A binder for this site on the EthD family reductase from Bacillus sp. EB106-08-02-XG196 faces a chemically mixed surface. Aliphatic and aromatic side chains from strands and helices lie beside histidines and lysines, so the problem is to cover nonpolar groups while leaving the polar ones with suitable partners.

Target sequence: MAKMVIMYEEPTDKEKFDQHYFDVHVPLGRKIPNIIKDSVHRVVDSQNTNLNFYLMTILEFENMEKLQEAFANPKQNK

Starting nanobody sequence: QVQLQESGGGLVQPGGSLRLSCAASGTLVGNTDMGWYRQAPGKERELVASILIYGVTDYAESVEGRFTISRDNVKNTLYLQMNSLKPEDTAMYYCRDYFKDSWGQGTQVTVSS

In silico complex, binder last:
Amino acid sequence: MAKMVIMYEEPTDKEKFDQHYFDVHVPLGRKIPNIIKDSVHRVVDSQNTNLNFYLMTILEFENMEKLQEAFANPKQNK
Amino acid sequence: QVQLQESGGGLVQPGGSLRLSCAASGTLVGNTDMGWYRQAPGKERELVASILIYGVTDYAESVEGRFTISRDNVKNTLYLQMNSLKPEDTAMYYCRDYFKDSWGQGTQVTVSS
Repeated sequence: MAKMVIMYEEPTDKEKFDQHYFDVHVPLGRKIPNIIKDSVHRVVDSQNTNLNFYLMTILEFENMEKLQEAFANPKQNK
Repeated sequence: QVQLQESGGGLVQPGGSLRLSCAASGTLVGNTDMGWYRQAPGKERELVASILIYGVTDYAESVEGRFTISRDNVKNTLYLQMNSLKPEDTAMYYCRDYFKDSWGQGTQVTVSS
């Protein structure tokens, strides 16, 4: 089992971010192959950093090989 | 503060090519979802191409196969390669950072014989 974690910084406008994220980002993210599960988590607090995180996404893959295949660029594999 | 500056627009004949650049500061083009929009006079601003933080891209049907969105994380710049240009592509082109809800001021593309 392999997981990819993506941290999103606090947006300028949370409502517009959420609209884009769920209406555009999530549907397009389904083009990523090999995802077994995905989850979205609201970040409650960030400490010991000058970065303010807002959202965390976890993408689960069967193994590291499947994760690496998902992000390989087919047009550049030559 | 996020700043986006487009460049590379101009006058080109039908069938020609242009490459638009969007230089960014106050944000990293690889750490956000970005897009190119266009607006012709009297029309609504429309999405042309987008690139997600993962690198996944999507295109409006009217430009698919002719335009390519890309980014250079070292130069912190978003690109739009526009090939086989048509008069219908004439518009002001804007780049956008979706997460910061920021827009550039635009670069004009005019396709005319």

All structures and effects here come from a model's prediction and assessment of the interface, not from measurement. Numbering runs sequentially along each chain and follows no antibody scheme.

The starting nanobody reaches the target through Asp33 in CDR1, a stretch of CDR2 from Leu52 to Asp58, and Tyr98 to Asp101 in CDR3. Mutations are always in the binder. Each candidate is built from the baseline, the best design so far, and compared with it.

The first candidate combines two CDR2 mutations, Tyr54 to Gln and Val56 to Trp. Tyr54 lies against target His25, Ile32 and Phe71, and Val56 against target Lys31 and Ile32. The modelled interface improves, and both mutations enter the baseline. In a shifted pose, Gln54 leaves target His25, keeps Ile32 and Phe71, and reaches Met4 and Ile6. Trp56 covers target Lys31, Ile32 and Pro33 and hydrogen bonds to the backbone of Leu28. Binder Asp101 also no longer sits near the like charge of target Asp13. Broader coverage may explain the gain, but neither mutation can be credited alone.

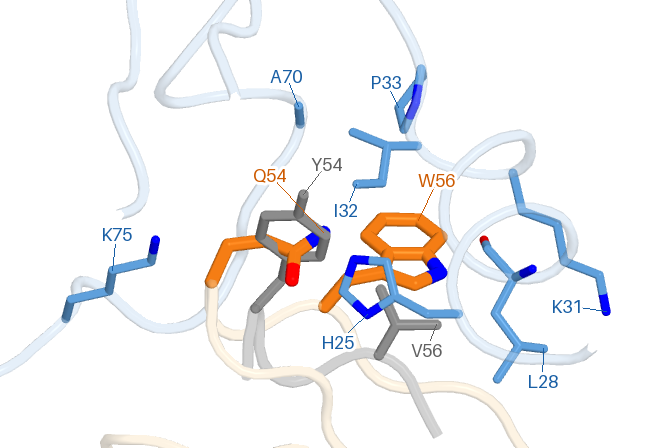
Tyr54 to Gln and Val56 to Trp, with old side chains in gray, new ones in orange, and target residues including His25, Leu28, Lys31, Ile32 and Pro33 in blue. Each close-up shows one of several predicted models, with close polar atoms joined by dashes; some don't hold up in repeat predictions, and the text doesn't count them.

In CDR1, Asp33 to Tyr replaces a carboxylate that rests against target His20 and His25 and hydrogen bonds to them. The mutation is predicted to be strongly deleterious. No reliable pose emerges, so the cause is uncertain, though a bulky ring plausibly fits poorly where a short acid meets the histidines.

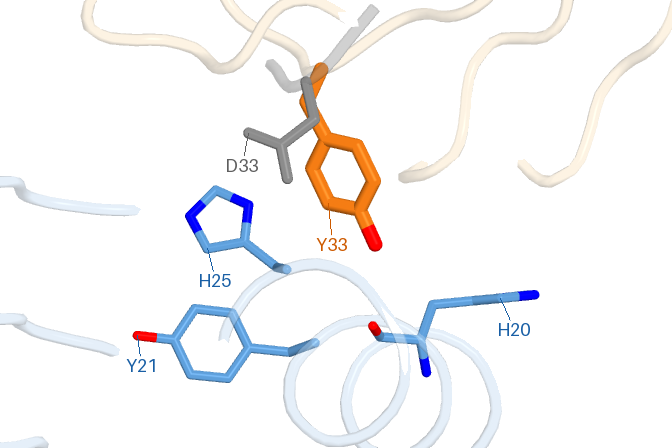
Asp33 to Tyr beside target His20, Tyr21 and His25.

Trp56 to Gln exchanges the indole that covers target Lys31, Ile32 and Pro33 and bonds to the Leu28 backbone for an amide. The modelled interface deteriorates sharply, and Trp56 stays. The binder cannot be placed with confidence. Since glutamine can also donate a hydrogen bond, the result suggests that the broad ring surface is what matters here.

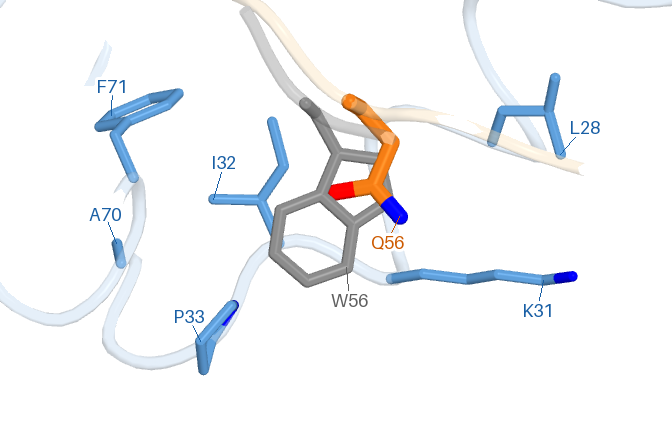
Trp56 to Gln with target Leu28, Lys31, Ile32, Pro33, Ala70 and Phe71.

The next candidate carries Leu52 to Phe, at a CDR2 position nestled against target His25 and Leu28. This is predicted to destabilize the complex severely, so the leucine is kept. The pose is too uncertain to read contacts from. A larger, rigid ring may not fit against this face of the target helix.

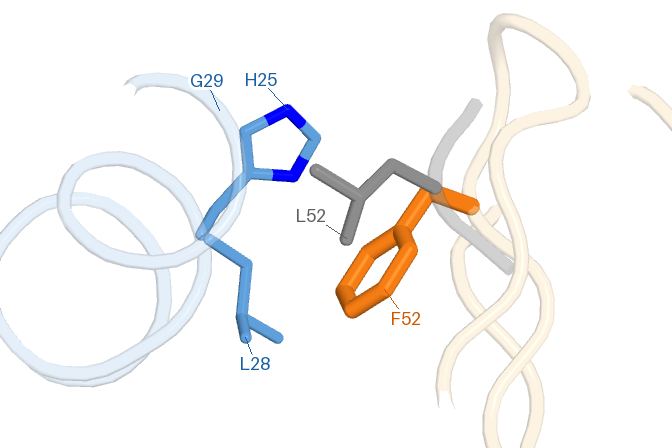
Leu52 to Phe near target His25, Leu28 and Gly29.

Asp33 to Asn puts an amide of similar shape in place of the acid that partners target His20 and His25. The prediction is deleterious, and the baseline stands. Asn33 still hydrogen bonds to the histidines but no longer packs against them. Hydrogen bonding alone thus seems insufficient, and the negative charge may help, particularly if either histidine is partly protonated.

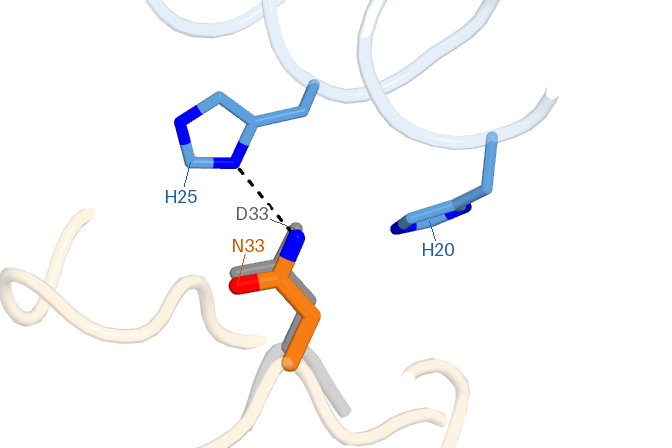
Asp33 to Asn with target His20 and His25.

Ile53 to Tyr alters the CDR2 residue that sits on Ile6 and Tyr8 of a target strand. A large destabilization is predicted, and the mutation is dropped. The model settles on no dependable arrangement. One reading is that the strand surface suits a compact nonpolar side chain better than a long phenol.

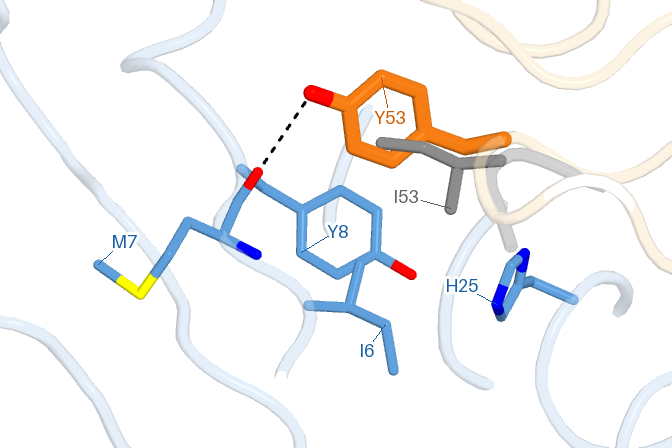
Ile53 to Tyr beside target Ile6, Met7, Tyr8 and His25.

Another candidate pairs Ile53 to Phe with Asp58 to Gln, both in CDR2. Ile53 contacts target Ile6 and Tyr8, while Asp58 touches target Leu28 and forms a salt bridge with Lys31. Together they are predicted to be highly deleterious, and neither is retained. There is again no trustworthy pose. Crowding at position 53, loss of the charge pair, or both could be responsible.

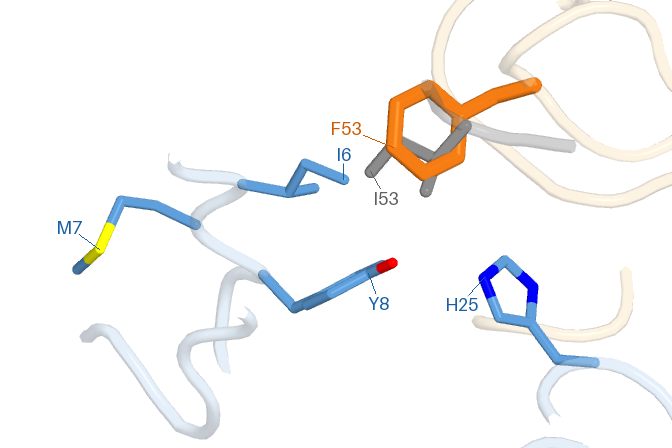
Ile53 to Phe with target Ile6, Met7, Tyr8 and His25.

Trp56 to Ile comes together with Tyr98 to Phe in CDR3. The tryptophan spans target Lys31 to Pro33, and the tyrosine leans on target His20. The modelled interface deteriorates, leaving the baseline unchanged. Ile56 reaches only target Ile32 and cannot make the indole's hydrogen bond, whereas Phe98 still meets target His20. Elsewhere, binder Lys100 gains a hydrogen bond to the backbone of target Glu10, and binder Asp33 loses its packing against target His25. Reduced coverage at position 56 is a likely cause, consistent with the glutamine result there, although the mutations are not separated.

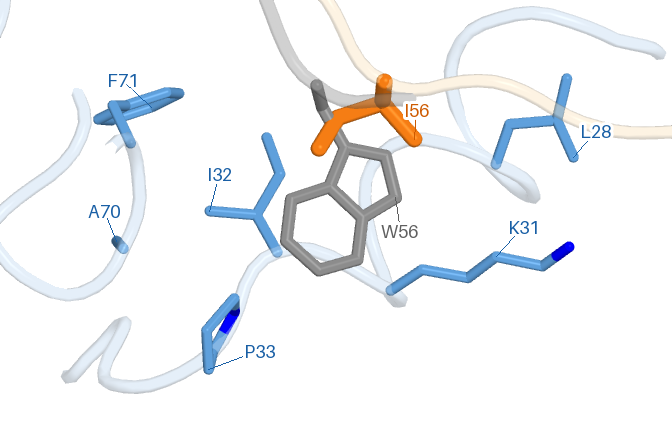
Trp56 to Ile among target Leu28, Lys31, Ile32, Pro33, Ala70 and Phe71.

Asp33 to Ile places a branched hydrocarbon where the carboxylate bonds to target His20 and His25. The complex is predicted to be much less stable, so aspartate remains. No pose is well supported, but an isoleucine side chain has neither charge nor hydrogen bonding groups, which would probably leave the histidines without a polar partner.

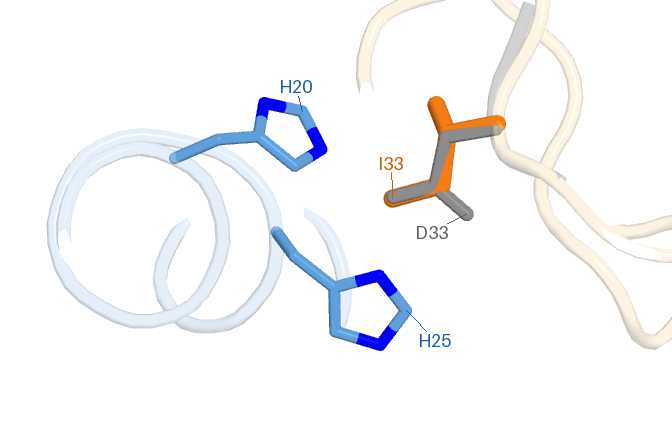
Asp33 to Ile, laid onto the earlier design's pose, with target His20 and His25.

Thr57 to Leu changes a CDR2 residue that has no consistent contact with the target. The mutation is predicted to be beneficial and joins the baseline. Leu57 rests against target Gln76 and hydrogen bonds to it through the binder backbone, while binder Asp33 gives up its packing against target His25. The leucine appears to extend the interface, perhaps also holding the backbone where the new bond can form.

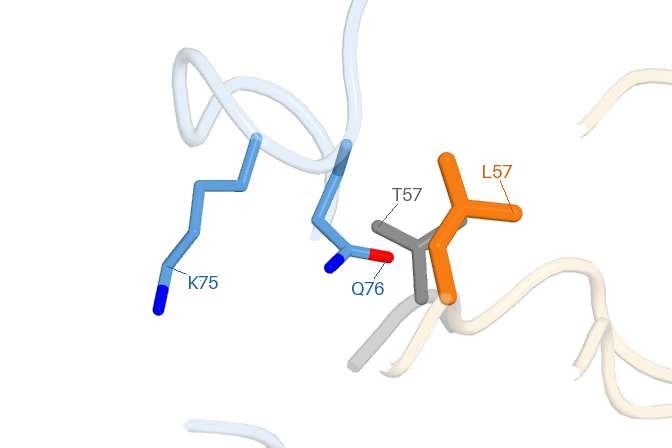
Thr57 to Leu near target Lys75 and Gln76.

On this baseline, Leu57 to Phe is combined with Asp101 to Asn in CDR3. Leu57 engages target Gln76, and Asp101 forms a salt bridge with target Lys16. The pair is predicted to destabilize the complex and is set aside. Phe57 lies on target Pro74 and Lys75 in place of Gln76, and Asn101 only grazes target Lys16, though binder Asp33 regains its packing with target His25. Losing either the Gln76 contact or the salt bridge could account for the decline.

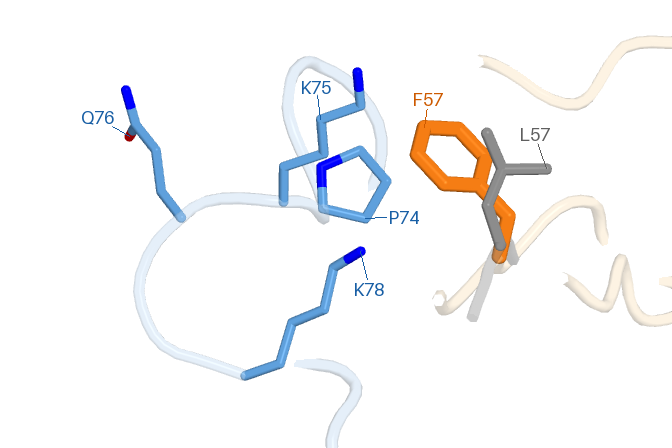
Leu57 to Phe with target Pro74, Lys75, Gln76 and Lys78.

Ser50 to Thr adds a methyl group to a CDR2 residue that scarcely reaches target Leu28. The effect is predicted to be neutral, and the baseline keeps serine. Thr50 now packs against that leucine, and binder Asp33 against target His25. These added contacts bring no evident gain, for reasons the structure does not reveal.

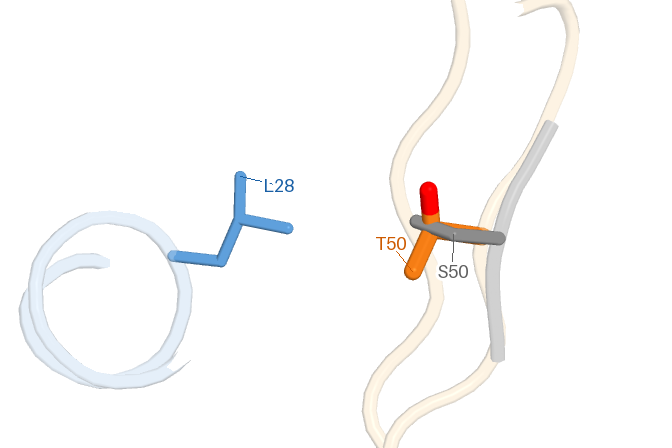
Ser50 to Thr beside target Leu28.

Ile53 to Thr puts a smaller, more polar branched residue at the position facing target Ile6 and Tyr8. Here the modelled interface deteriorates greatly, and isoleucine is retained. Thr53 touches the same residues, and binder Asp33 recovers its packing with target His25, but binder Asn31 loses a hydrogen bond to target Glu9. The contacts only partly explain so large an effect. Taken with the aromatic variants, it suggests that position 53 needs both nonpolar character and a particular size.

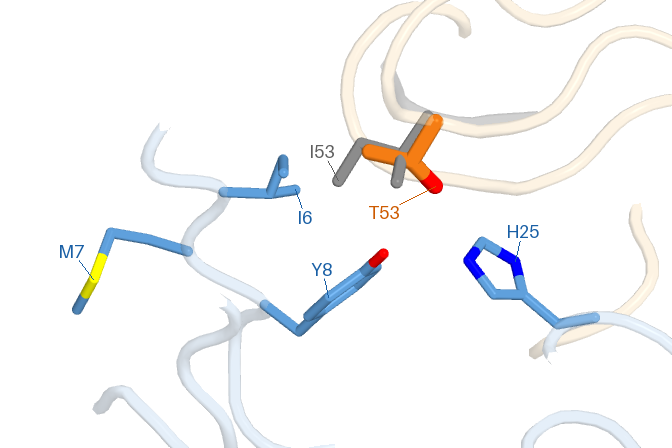
Ile53 to Thr near target Ile6, Met7, Tyr8 and His25.

Asp33 to Pro replaces a residue that, in the present baseline, bonds to target His20 and His25 and packs against His20. The change is predicted to be severely deleterious and is not carried forward. The binder's placement is unresolved. Like the other replacements here, proline removes the carboxylate, and it may also distort the CDR1 backbone.

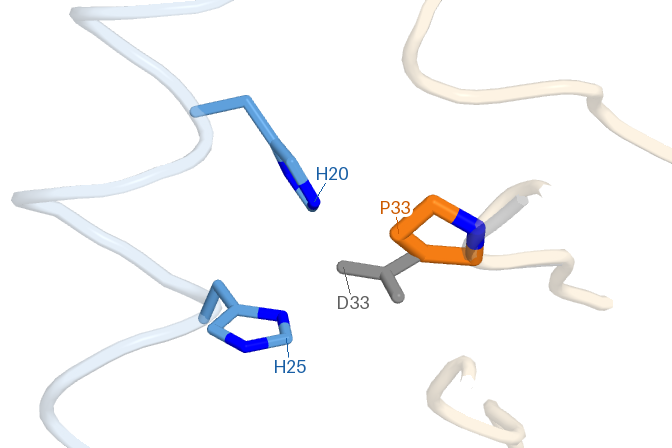
Asp33 to Pro, superimposed on the earlier design's pose, with target His20 and His25.

Leu57 to Tyr introduces a phenol at the position that contacts target Gln76. The model predicts a less stable complex, so Leu57 stays. Like phenylalanine, Tyr57 moves onto target Pro74 and Lys75 and loses the backbone bond to Gln76. Binder Asp58 gains a salt bridge with target Lys75, and binder Asp33 packs against target His25 again, but these apparently do not compensate. Aromatic rings here seem to trade the Gln76 interaction for a less useful one.

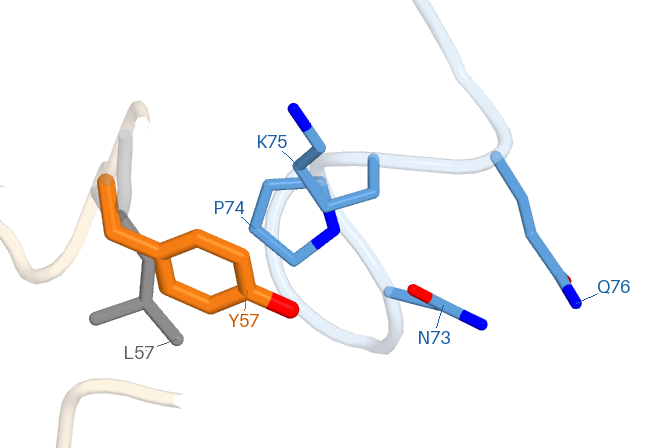
Leu57 to Tyr with target Asn73, Pro74, Lys75 and Gln76.

Tyr98 to Gly removes the CDR3 side chain that leans on target His20. The modelled interface improves greatly, and this candidate becomes the baseline. Gly98 hardly contacts the histidine, but its neighbor Phe99 now also reaches target Tyr21 and His25, and binder Asp33 packs against target His25 once more. Less bulk, or the backbone freedom of glycine, probably lets Phe99 settle more fully against the helix.

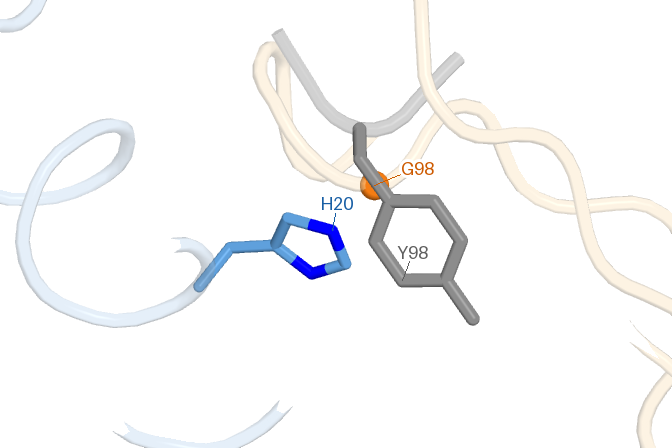
Tyr98 to Gly beside target His20.

This candidate is the best design overall, carrying Tyr54 to Gln, Val56 to Trp, Thr57 to Leu and Tyr98 to Gly. Its interface is modelled with confidence and is predicted to be far better than that of the starting nanobody.

Final sequence: QVQLQESGGGLVQPGGSLRLSCAASGTLVGNTDMGWYRQAPGKERELVASILIQGWLDYAESVEGRFTISRDNVKNTLYLQMNSLKPEDTAMYYCRDGFKDSWGQGTQVTVSS

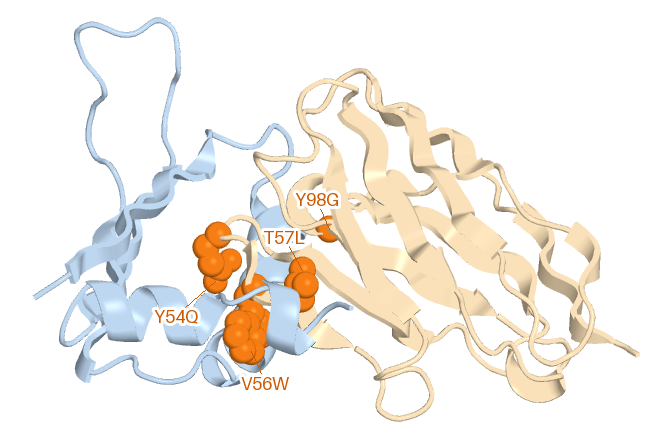
The whole final complex, with the target in pale blue, the binder in pale orange, and side chains that differ from the start as orange spheres.

The predictions favor a binder that meets target His20 and His25 with aspartate at position 33, where even asparagine falls short. In CDR2 they favor medium-sized aliphatic residues: Leu52 against target His25 and Leu28, Ile53 against target Ile6 and Tyr8, and Leu57 at target Gln76. Position 56 does best with the broad ring of tryptophan, which in the final model covers target Lys31, Ile32, Pro33 and Phe71 without its earlier hydrogen bond. Nearby, binder Gln54 reaches target Met4 and Ile6, although its own contribution is never isolated.

In CDR3, the favored arrangement is glycine at position 98 beside Phe99, whose ring lies among target Tyr8, Phe17, His20, Tyr21 and His25. Binder Asp58 and Asp101 pair with target Lys31 and Lys16, respectively, and seem worth keeping, though each is changed only alongside another mutation. The predictions argue against replacing the acid at 33, placing aromatic rings at 52, 53 or 57, making 53 smaller and polar, shrinking 56, or keeping the bulky tyrosine at 98.